The binder covers a largely helical surface of the ATP-dependent Clp protease proteolytic subunit from Planctomycetota, where nonpolar and aromatic side chains lie among polar and charged ones.

Target sequence: MTIGDLLLENRIIFLDGVIHDGSANLIVMKLLYLQSENRHQDIHLYVNSPGGSVTATMAIYDTMQYLDCDVATYCVGLAASGGAILVAGGKKGKRHALPHAKMMIHQPFGEVGGQVSDIEIQAREILETREQLNHVLAQHTGQPLERIAADTDRDFYMSAEEAREYGLVDEVLAKEKSEEDPETNDSDS

Starting minibinder, 65 residues: MDISGLDIESMSYEELYDVTQEFFDENADSDDEKIQKLREVFEGLKELGKANVQSLQMILEMLQQ

Predicted complex (target, then binder):
């Protein structure tokens, strides 16, 4: 039994690193499996990722929307690009960032090549994908689509609190330092 | 369908898909919880368009255990 199996017994999925087809397939299967175990308990998705493949990211995102289970999300370390999509795509009210986590949104430029007509087809697909991802962000943040489009035109980094204010997450999981916490009393949500 | 002897790593997508579908069709009324949970995973993968070589291999490997 791996540590991943133990985490899965507690309905915890950890996405660490670049998002690609292999890691996305595994996460999709874990999401579907956890729903098969209990359709009425939350799934907890922890994200520490710089992003990766858009199609792999969307496979995970679409699965999260497909499920009957709420998917609670937790940004740990960094959730950038596709990682930010997944955190923001969690159940509203159950999206979290740890205090020193960062989030970044932007749409990386794709690579195209071949004959001119092939380049035109590929460029159209990249632009349509960018538009789709901006729409997803607007939906989950409540920000106007024009603001999302402007902010994602370049790398837009946010602290945990800035991400909450932007609407990418609902809560920053931290206790205030002004009240001493002498023990390891942590609250999880 | 007897999946215990399959060489899963050598199978094509079409072979993986057909074997998996046939196994679950033949076991549709099974009371084995593992089989029914994996059937739900397989149906979810199909609906999401993610019943691919890797995911089908994983399902069959779990069924072989």
């Amino acid at each position: 039994m791996t540590i991943g199996d133990l985490l899965l017994e507690n309905r915890i999925i950890f996405l660490d690193g670049v998002i690609h087809d292999g890691s996305a397939n595994l996460i999709v299967m874990k999401l579907l499996y956890l729903q098969s175990e209990n359709r009425h308990q939350d799934i907890h998705l922890y994200v520490n990722s710089p992003g990766g493949s858009v199609t792999a990211t969307m496979a995970i995102y679409d699965t999260m929307q497909y499920l009957d289970c709420d998917v609670a999300t937790y940004c740990v370390g960094l959730a950038a690009s596709g990682g930010a999509i997944l955190v923001a795509g969690g159940k509203k009210g159950k999206r979290h960032a740890l205090p020193h986590a960062k989030m970044m949104i932007h749409q990386p430029f794709g690579e195209v090549g071949g004959q001119v007509s092939d380049i035109e087809i590929q460029a159209r697909e990249i632009l349509e994908t960018r538009e789709q991802l901006n729409h997803v962000l607007a939906q989950h943040t409540g920000q106007p689509l024009e603001r999302i489009a402007a902010d994602t035109d370049r790398d837009f980094y946010m602290s945990a609190e800035e991400a909450r204010e932007y609407g990418l997450v609902d809560e920053v999981l931290a206790k205030e330092k002004s009240e001493e916490d002498p023990e390891t009393n942590d609250s999880d949500s | 369908m007897d999946i215990s002897g399959l060489d899963i790593e050598s199978m094509s997508y079409e072979e993986l898909y057909d074997v998996t579908q046939e196994f679950f069709d033949e076991n549709a009324d099974s009371d084995d919880e593992k089989i029914q949970k994996l059937r739900e995973v397989f149906e979810g993968l199909k609906e999401l368009g993610k019943a691919n070589v890797q995911s089908l291999q994983m399902i069959l490997e779990m069924l072989q255990q």

The binder's second helix lay across the target's Met29, Leu32, Tyr33 and Tyr66, and met Ser36, Glu37 and Arg39 near one end. The following loop and third helix reached the target's Ala59, Asn25 and Met29. Each variant changed one binder residue in the incumbent, the best design up to that point. All structures and effects were computed, not measured, with each outcome drawn from a comparison of predicted interfaces.

## Variant 1: position 48

Changing leucine 48 to arginine was predicted to weaken binding. In the binder's second helix, Leu48 had nestled against the target's Leu32, Thr63 and Tyr66. The variant could not be placed with confidence, but a long, charged side chain plausibly suited this mostly nonpolar site poorly.

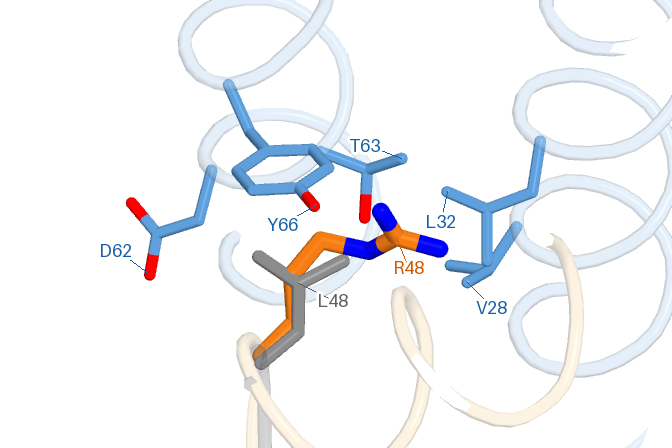
Leucine 48 to arginine, laid onto the earlier design's pose, with the old side chain gray, the new one orange and the target's Leu32, Thr63 and Tyr66 blue. Each close-up shows one of several predicted models, with close polar atoms joined by dashes; the text follows the consensus of the predictions, so the two can differ.

## Variant 2: position 40

Weaker binding was predicted for glutamate 40 to proline. Glu40, also in the second helix, had rested against the target's Ser36 and formed a salt bridge with Arg39. No reliable arrangement emerged for the variant. Proline removes the charge and lacks the backbone hydrogen that helps hold a helix together, and either could have mattered.

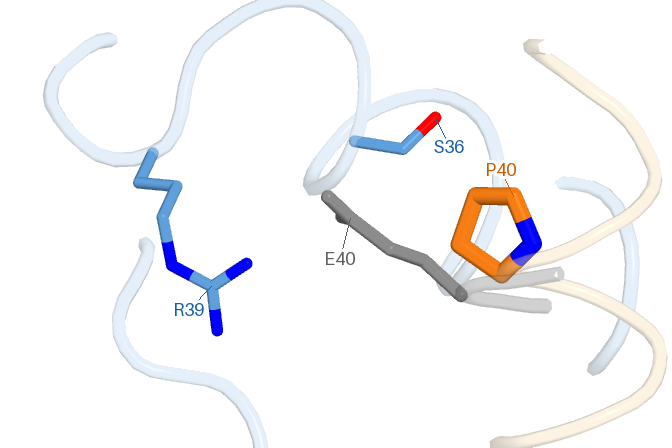
Glutamate 40 to proline, near the target's Ser36 and Arg39.

## Variant 3: position 40

The change from glutamate 40 to tyrosine was predicted to weaken binding, and it left the binder's placement uncertain. Tyrosine fits a helix far more readily than proline, but it cannot form a salt bridge with the target's Arg39 either. The missing negative charge was therefore a possible common cause.

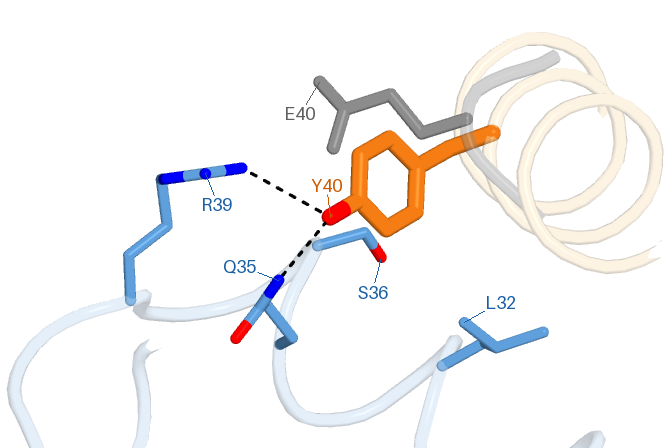
Glutamate 40 to tyrosine, beside the target's Gln35, Ser36 and Arg39.

## Variant 4: position 41

With valine 41 changed to isoleucine, predicted binding weakened. Val41 had sat in the second helix against the target's Leu32 and Tyr33. Isoleucine keeps the same branched, nonpolar character and adds just one carbon, so space may have been tight. The modelled complex was too uncertain to confirm any crowding.

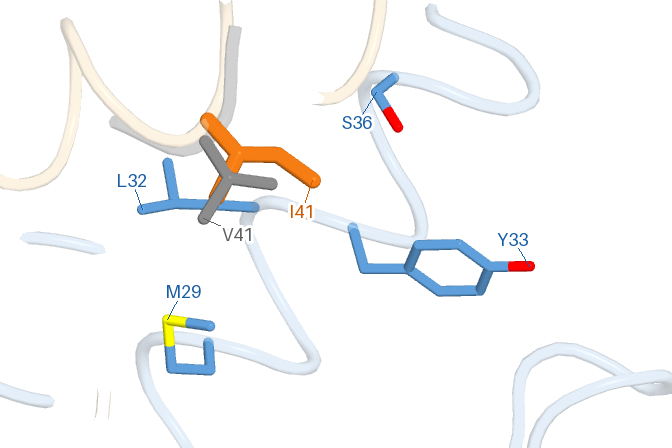
Valine 41 to isoleucine, among the target's Met29, Leu32 and Tyr33.

## Variant 5: position 48

Leucine 48 to glutamine was predicted to weaken binding, with no dependable model of the complex. Glutamine is neutral and close to leucine in size, so arginine's charge and length were probably not the whole problem. The target's Leu32, Thr63 and Tyr66 appeared to prefer a hydrocarbon partner.

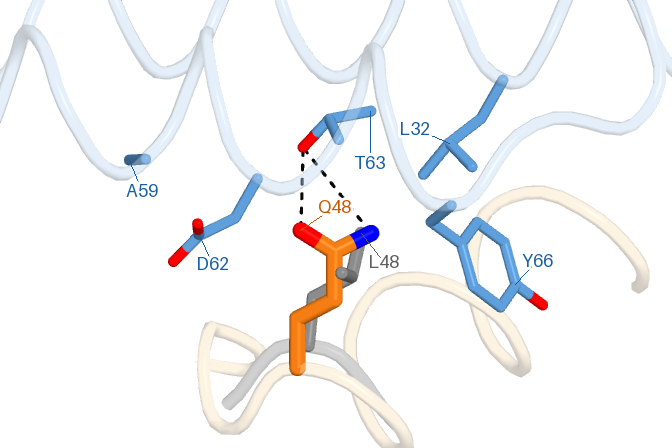
Leucine 48 to glutamine, facing the target's Leu32, Thr63 and Tyr66.

## Variant 6: position 45

The prediction for leucine 45 to glutamine was weaker binding. From the second helix, Leu45 had covered the target's Met29 and Leu32. The variant's position on the target was unresolved, although an amide there would presumably give up water and find little to hydrogen-bond with in return.

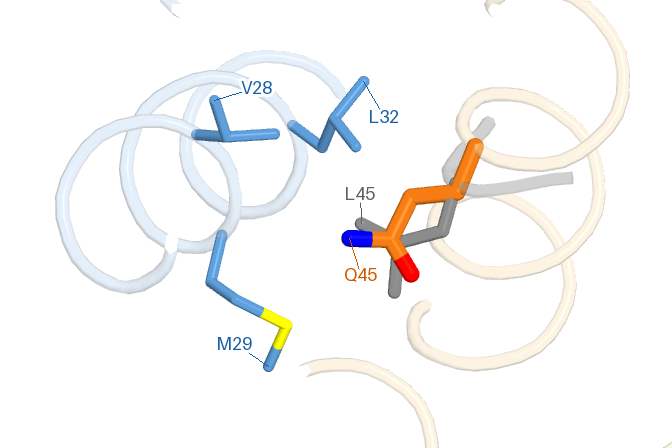
Leucine 45 to glutamine, near the target's Val28, Met29 and Leu32.

## Variant 7: position 41

Changing valine 41 to lysine was predicted to weaken binding. A long, charged side chain replaced the compact one that had met the target's Leu32 and Tyr33, and no trustworthy placement was found. Lysine and isoleucine are both larger than valine, which suggested a limit on size, with lysine's charge a possible further cost.

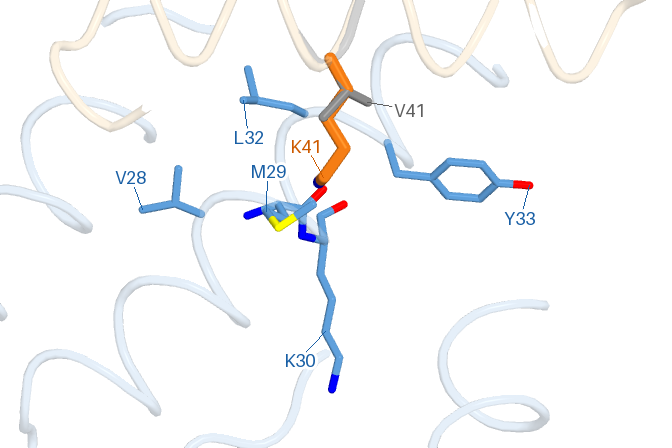
Valine 41 to lysine, laid onto the earlier design's pose near the target's Met29, Leu32 and Tyr33.

## Variant 8: position 50

Lysine 50 to leucine was predicted to strengthen binding greatly. In the loop after the second helix, Lys50 had touched the target's Ala59. Leucine kept that contact and also reached Val28. Both target side chains are hydrocarbons, so covering them with an uncharged, nonpolar residue probably accounted for the gain. This variant became the incumbent, carrying Leu50 forward.

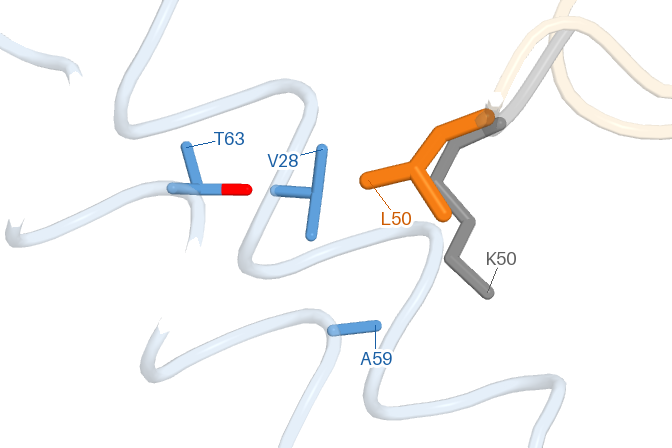
Lysine 50 to leucine, beside the target's Val28, Ala59 and Thr63.

## Variant 9: position 45

Predicted binding weakened when leucine 45 was changed to tryptophan. Despite its size, tryptophan only grazed the target's Met29 and Leu32, which leucine had covered. Elsewhere, the binder's Leu48 and Ile59 gained contact with Leu32 and Met29, respectively. However, its Leu50 came away from the target's Val28 and Ala59, and its Gln54 lost a hydrogen bond to Asn25. The bulky ring seemed to have shifted the binder. Together with the glutamine result, this implied that the site needed both nonpolar character and a suitable size.

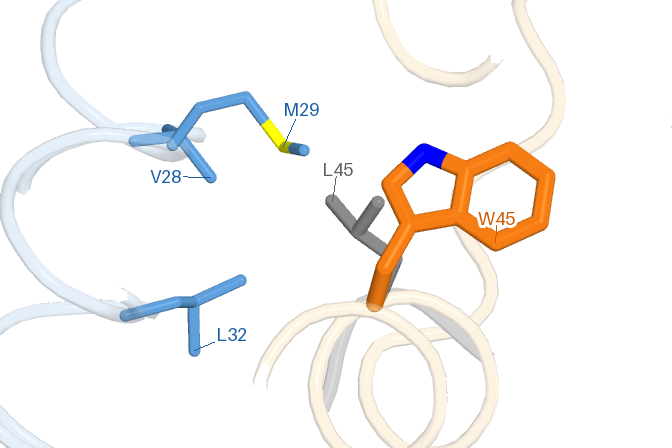
Leucine 45 to tryptophan, near the target's Val28, Met29 and Leu32.

## Variant 10: position 44

Changing glycine 44 to serine was predicted to strengthen binding. With no side chain, this second-helix position had made scant contact with the target's Leu32 and Tyr66. Serine lay against both and hydrogen-bonded to Tyr66, apparently filling a small gap while giving its hydroxyl a partner. The binder's Leu48 also gained contact with the target's Leu32, and its Ile59 with Met29, so better seating may have contributed. Ser44 joined Leu50 in the new incumbent.

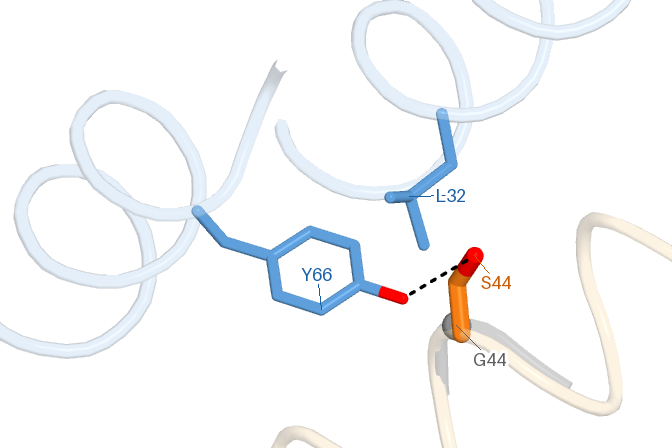
Glycine 44 to serine, next to the target's Leu32 and Tyr66.

## Variant 11: position 55

Stronger binding was predicted for serine 55 to threonine. In the incumbent's third helix, Ser55 only brushed the target's Met29, whereas threonine fitted against both Met29 and Asn25. Its extra methyl group probably supplied the missing bulk. The binder's Met58 also picked up the target's Leu26, while its Ile59 lost touch with Met29. The incumbent now held Ser44, Leu50 and Thr55.

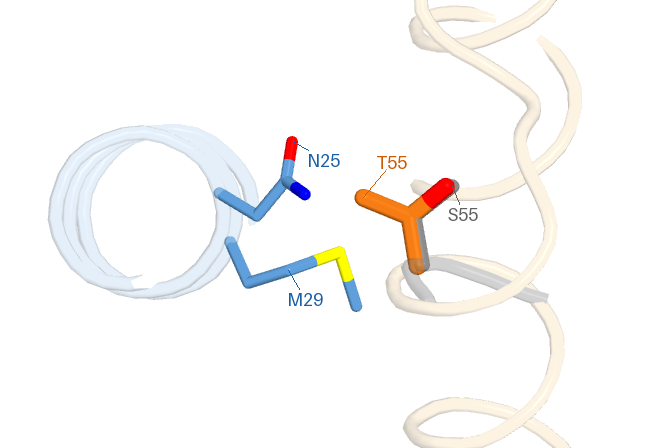
Serine 55 to threonine, beside the target's Asn25 and Met29.

## Variant 12: position 50

Leucine 50 to isoleucine was predicted to weaken binding. Isoleucine still met the target's Val28 but lost Ala59. The two side chains have the same atoms, but isoleucine branches nearer the backbone, so shape evidently counted as well as nonpolar character. Of the residues tried here, only leucine spanned both target side chains.

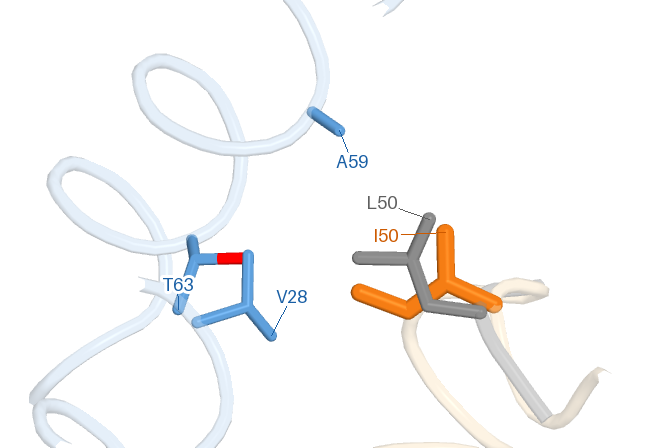
Isoleucine in place of leucine 50, near the target's Val28 and Ala59.

## Variant 13: position 52

For asparagine 52 to tyrosine, the prediction was much weaker binding. Asn52, in the binder's loop, had hydrogen-bonded to the target's Asn25, and tyrosine made little contact with that residue. Its hydroxyl sits at the end of a rigid ring, probably too far out to replace the short amide.

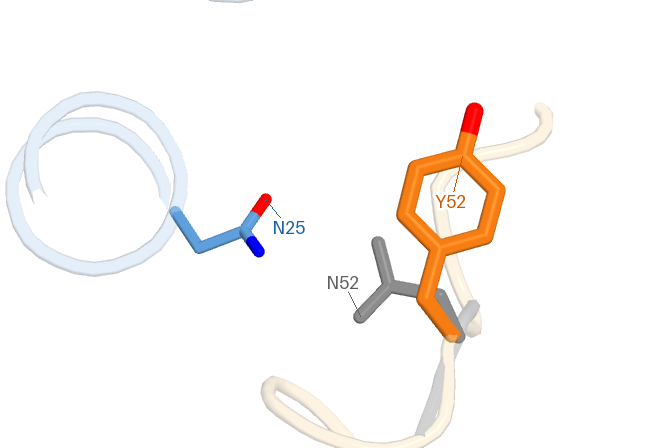
Asparagine 52 to tyrosine, by the target's Asn25.

## Variant 14: position 52

The change from asparagine 52 to glutamine was predicted to weaken binding. Glutamine carries the same amide one carbon farther out, yet it lost the hydrogen bond and scarcely reached the target's Asn25. The penalty was smaller than for tyrosine, but both results suggested that this bond depended on asparagine's particular length.

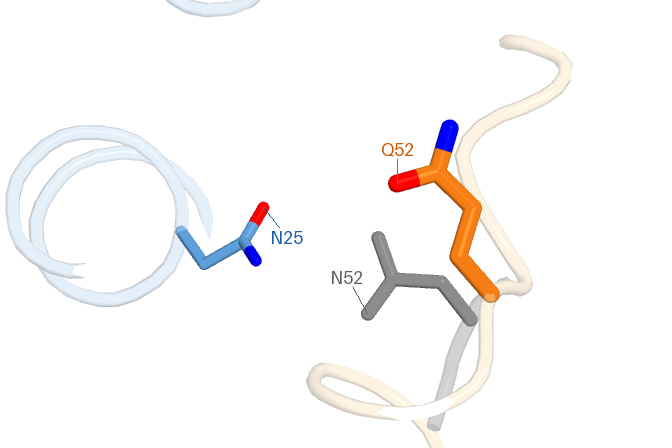
Asparagine 52 to glutamine, by the target's Asn25.

## Variant 15: position 48

Changing leucine 48 to aspartate was predicted to weaken binding sharply, and the complex could not be modelled reliably. A short carboxylate is costly to bury and would cover little of the target's Leu32, Thr63 and Tyr66. Repulsion from the target's nearby Asp62 may have added to the cost. Positive, neutral and negative polar replacements had now all fallen short of leucine.

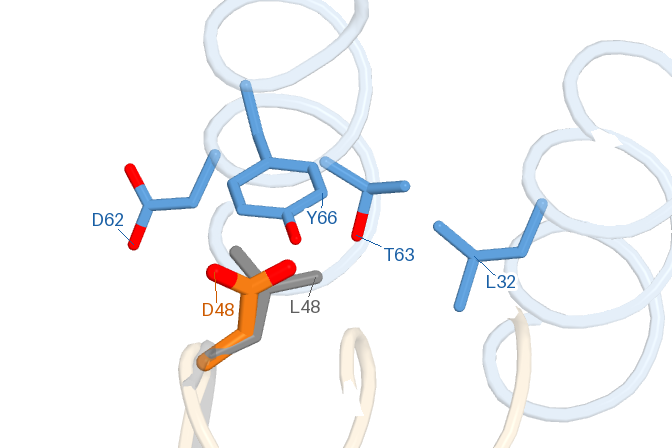
Leucine 48 to aspartate, laid onto the earlier design's pose near the target's Leu32, Asp62, Thr63 and Tyr66.

## Variant 16: position 58

Methionine 58 to glutamine weakened binding in the prediction. From the third helix, Met58 had stretched across the target's Asn25, Leu26 and Met29, and glutamine retained only Met29. The side chains are similar in length, so methionine's flexible, nonpolar tip was the likely source of its advantage.

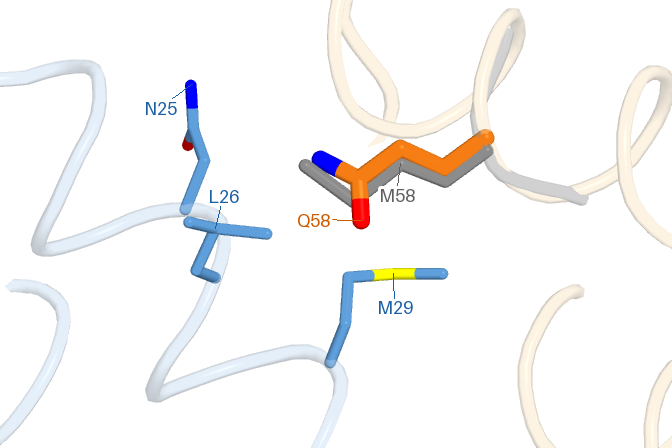
Methionine 58 to glutamine, facing the target's Asn25, Leu26 and Met29.

## Variant 17: position 40

Predicted binding was essentially unchanged by glutamate 40 to aspartate. The shorter side chain gave up contact with the target's Ser36 but kept the salt bridge to Arg39, suggesting that charge mattered more than length here. With no clear gain, the incumbent kept Glu40.

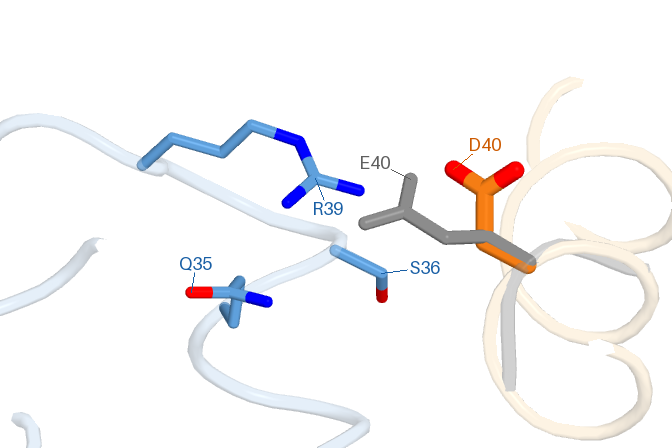
Glutamate 40 to aspartate, near the target's Ser36 and Arg39.

## Variant 18: position 40

Glutamate 40 to tyrosine, this time in the incumbent bearing Ser44, Leu50 and Thr55, was predicted to weaken binding. The new contacts could now be read: tyrosine lay against the target's Gln35 and Ser36 and hydrogen-bonded to Gln35. These apparently did not make up for the lost salt bridge to Arg39, in keeping with the other results at this position.

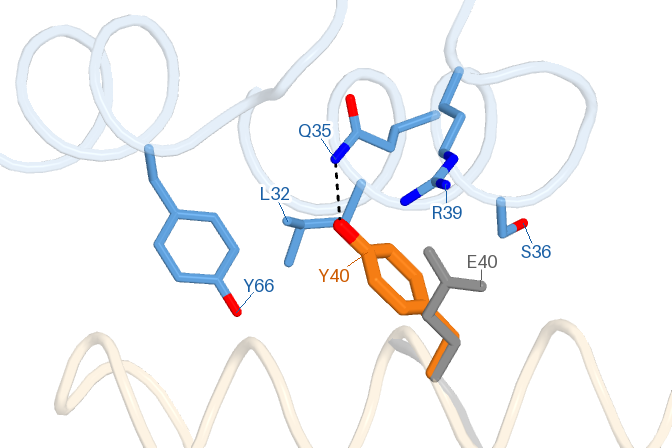
Glutamate 40 to tyrosine, among the target's Gln35, Ser36 and Arg39.

## The resulting design

The best design was variant 11, combining lysine 50 to leucine, glycine 44 to serine and serine 55 to threonine. Its interface was modelled with confidence, and it was predicted to bind far more strongly than the starting design.

Final sequence: MDISGLDIESMSYEELYDVTQEFFDENADSDDEKIQKLREVFESLKELGLANVQTLQMILEMLQQ

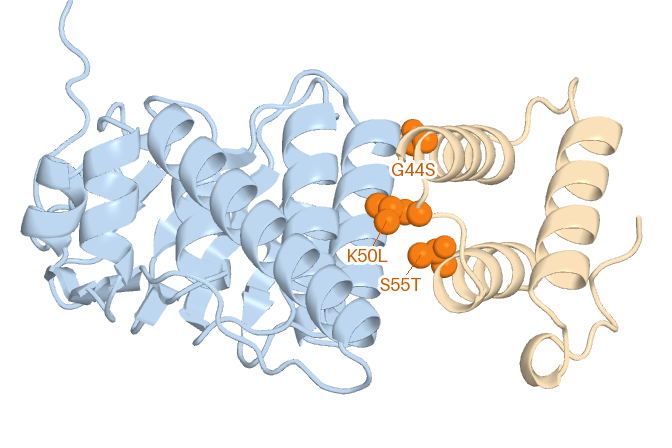
The whole final complex, with the target pale blue, the binder pale orange and the side chains that differ from the start as orange spheres.

## What the target asks of a binder

The predictions favored closely fitted nonpolar side chains across the middle of the site. The binder's Val41 and Leu45 covered the target's Met29 and Leu32, with Val41 also meeting Tyr33, and its Leu48 sat against Leu32, Thr63 and Tyr66. Leu50 extended this coverage to the target's Val28 and Ala59, and Met58 to Leu26. Where contact had been sparse, small additions were favored: Ser44 with a hydroxyl for the target's Tyr66, and Thr55 with a methyl beside Asn25 and Met29.

The preferred polar partners were an acidic residue at binder position 40 for the target's Arg39 and an asparagine at 52 for its Asn25. The final model also paired the binder's Lys37 with the target's Glu37, Glu47 with Tyr66, and Gln54 with Asn25, while the binder's Leu38 and Met62 touched Tyr33. Those binder positions were never varied, so their importance remained untested.

The predictions argued against polar or charged replacements at binder positions 41, 45, 48 and 58, extra bulk at 41, 45 and 52, and loss of the negative charge at 40. They favored exact fit even among similar side chains, since isoleucine at 41 or 50 and glutamine at 52 each weakened predicted binding.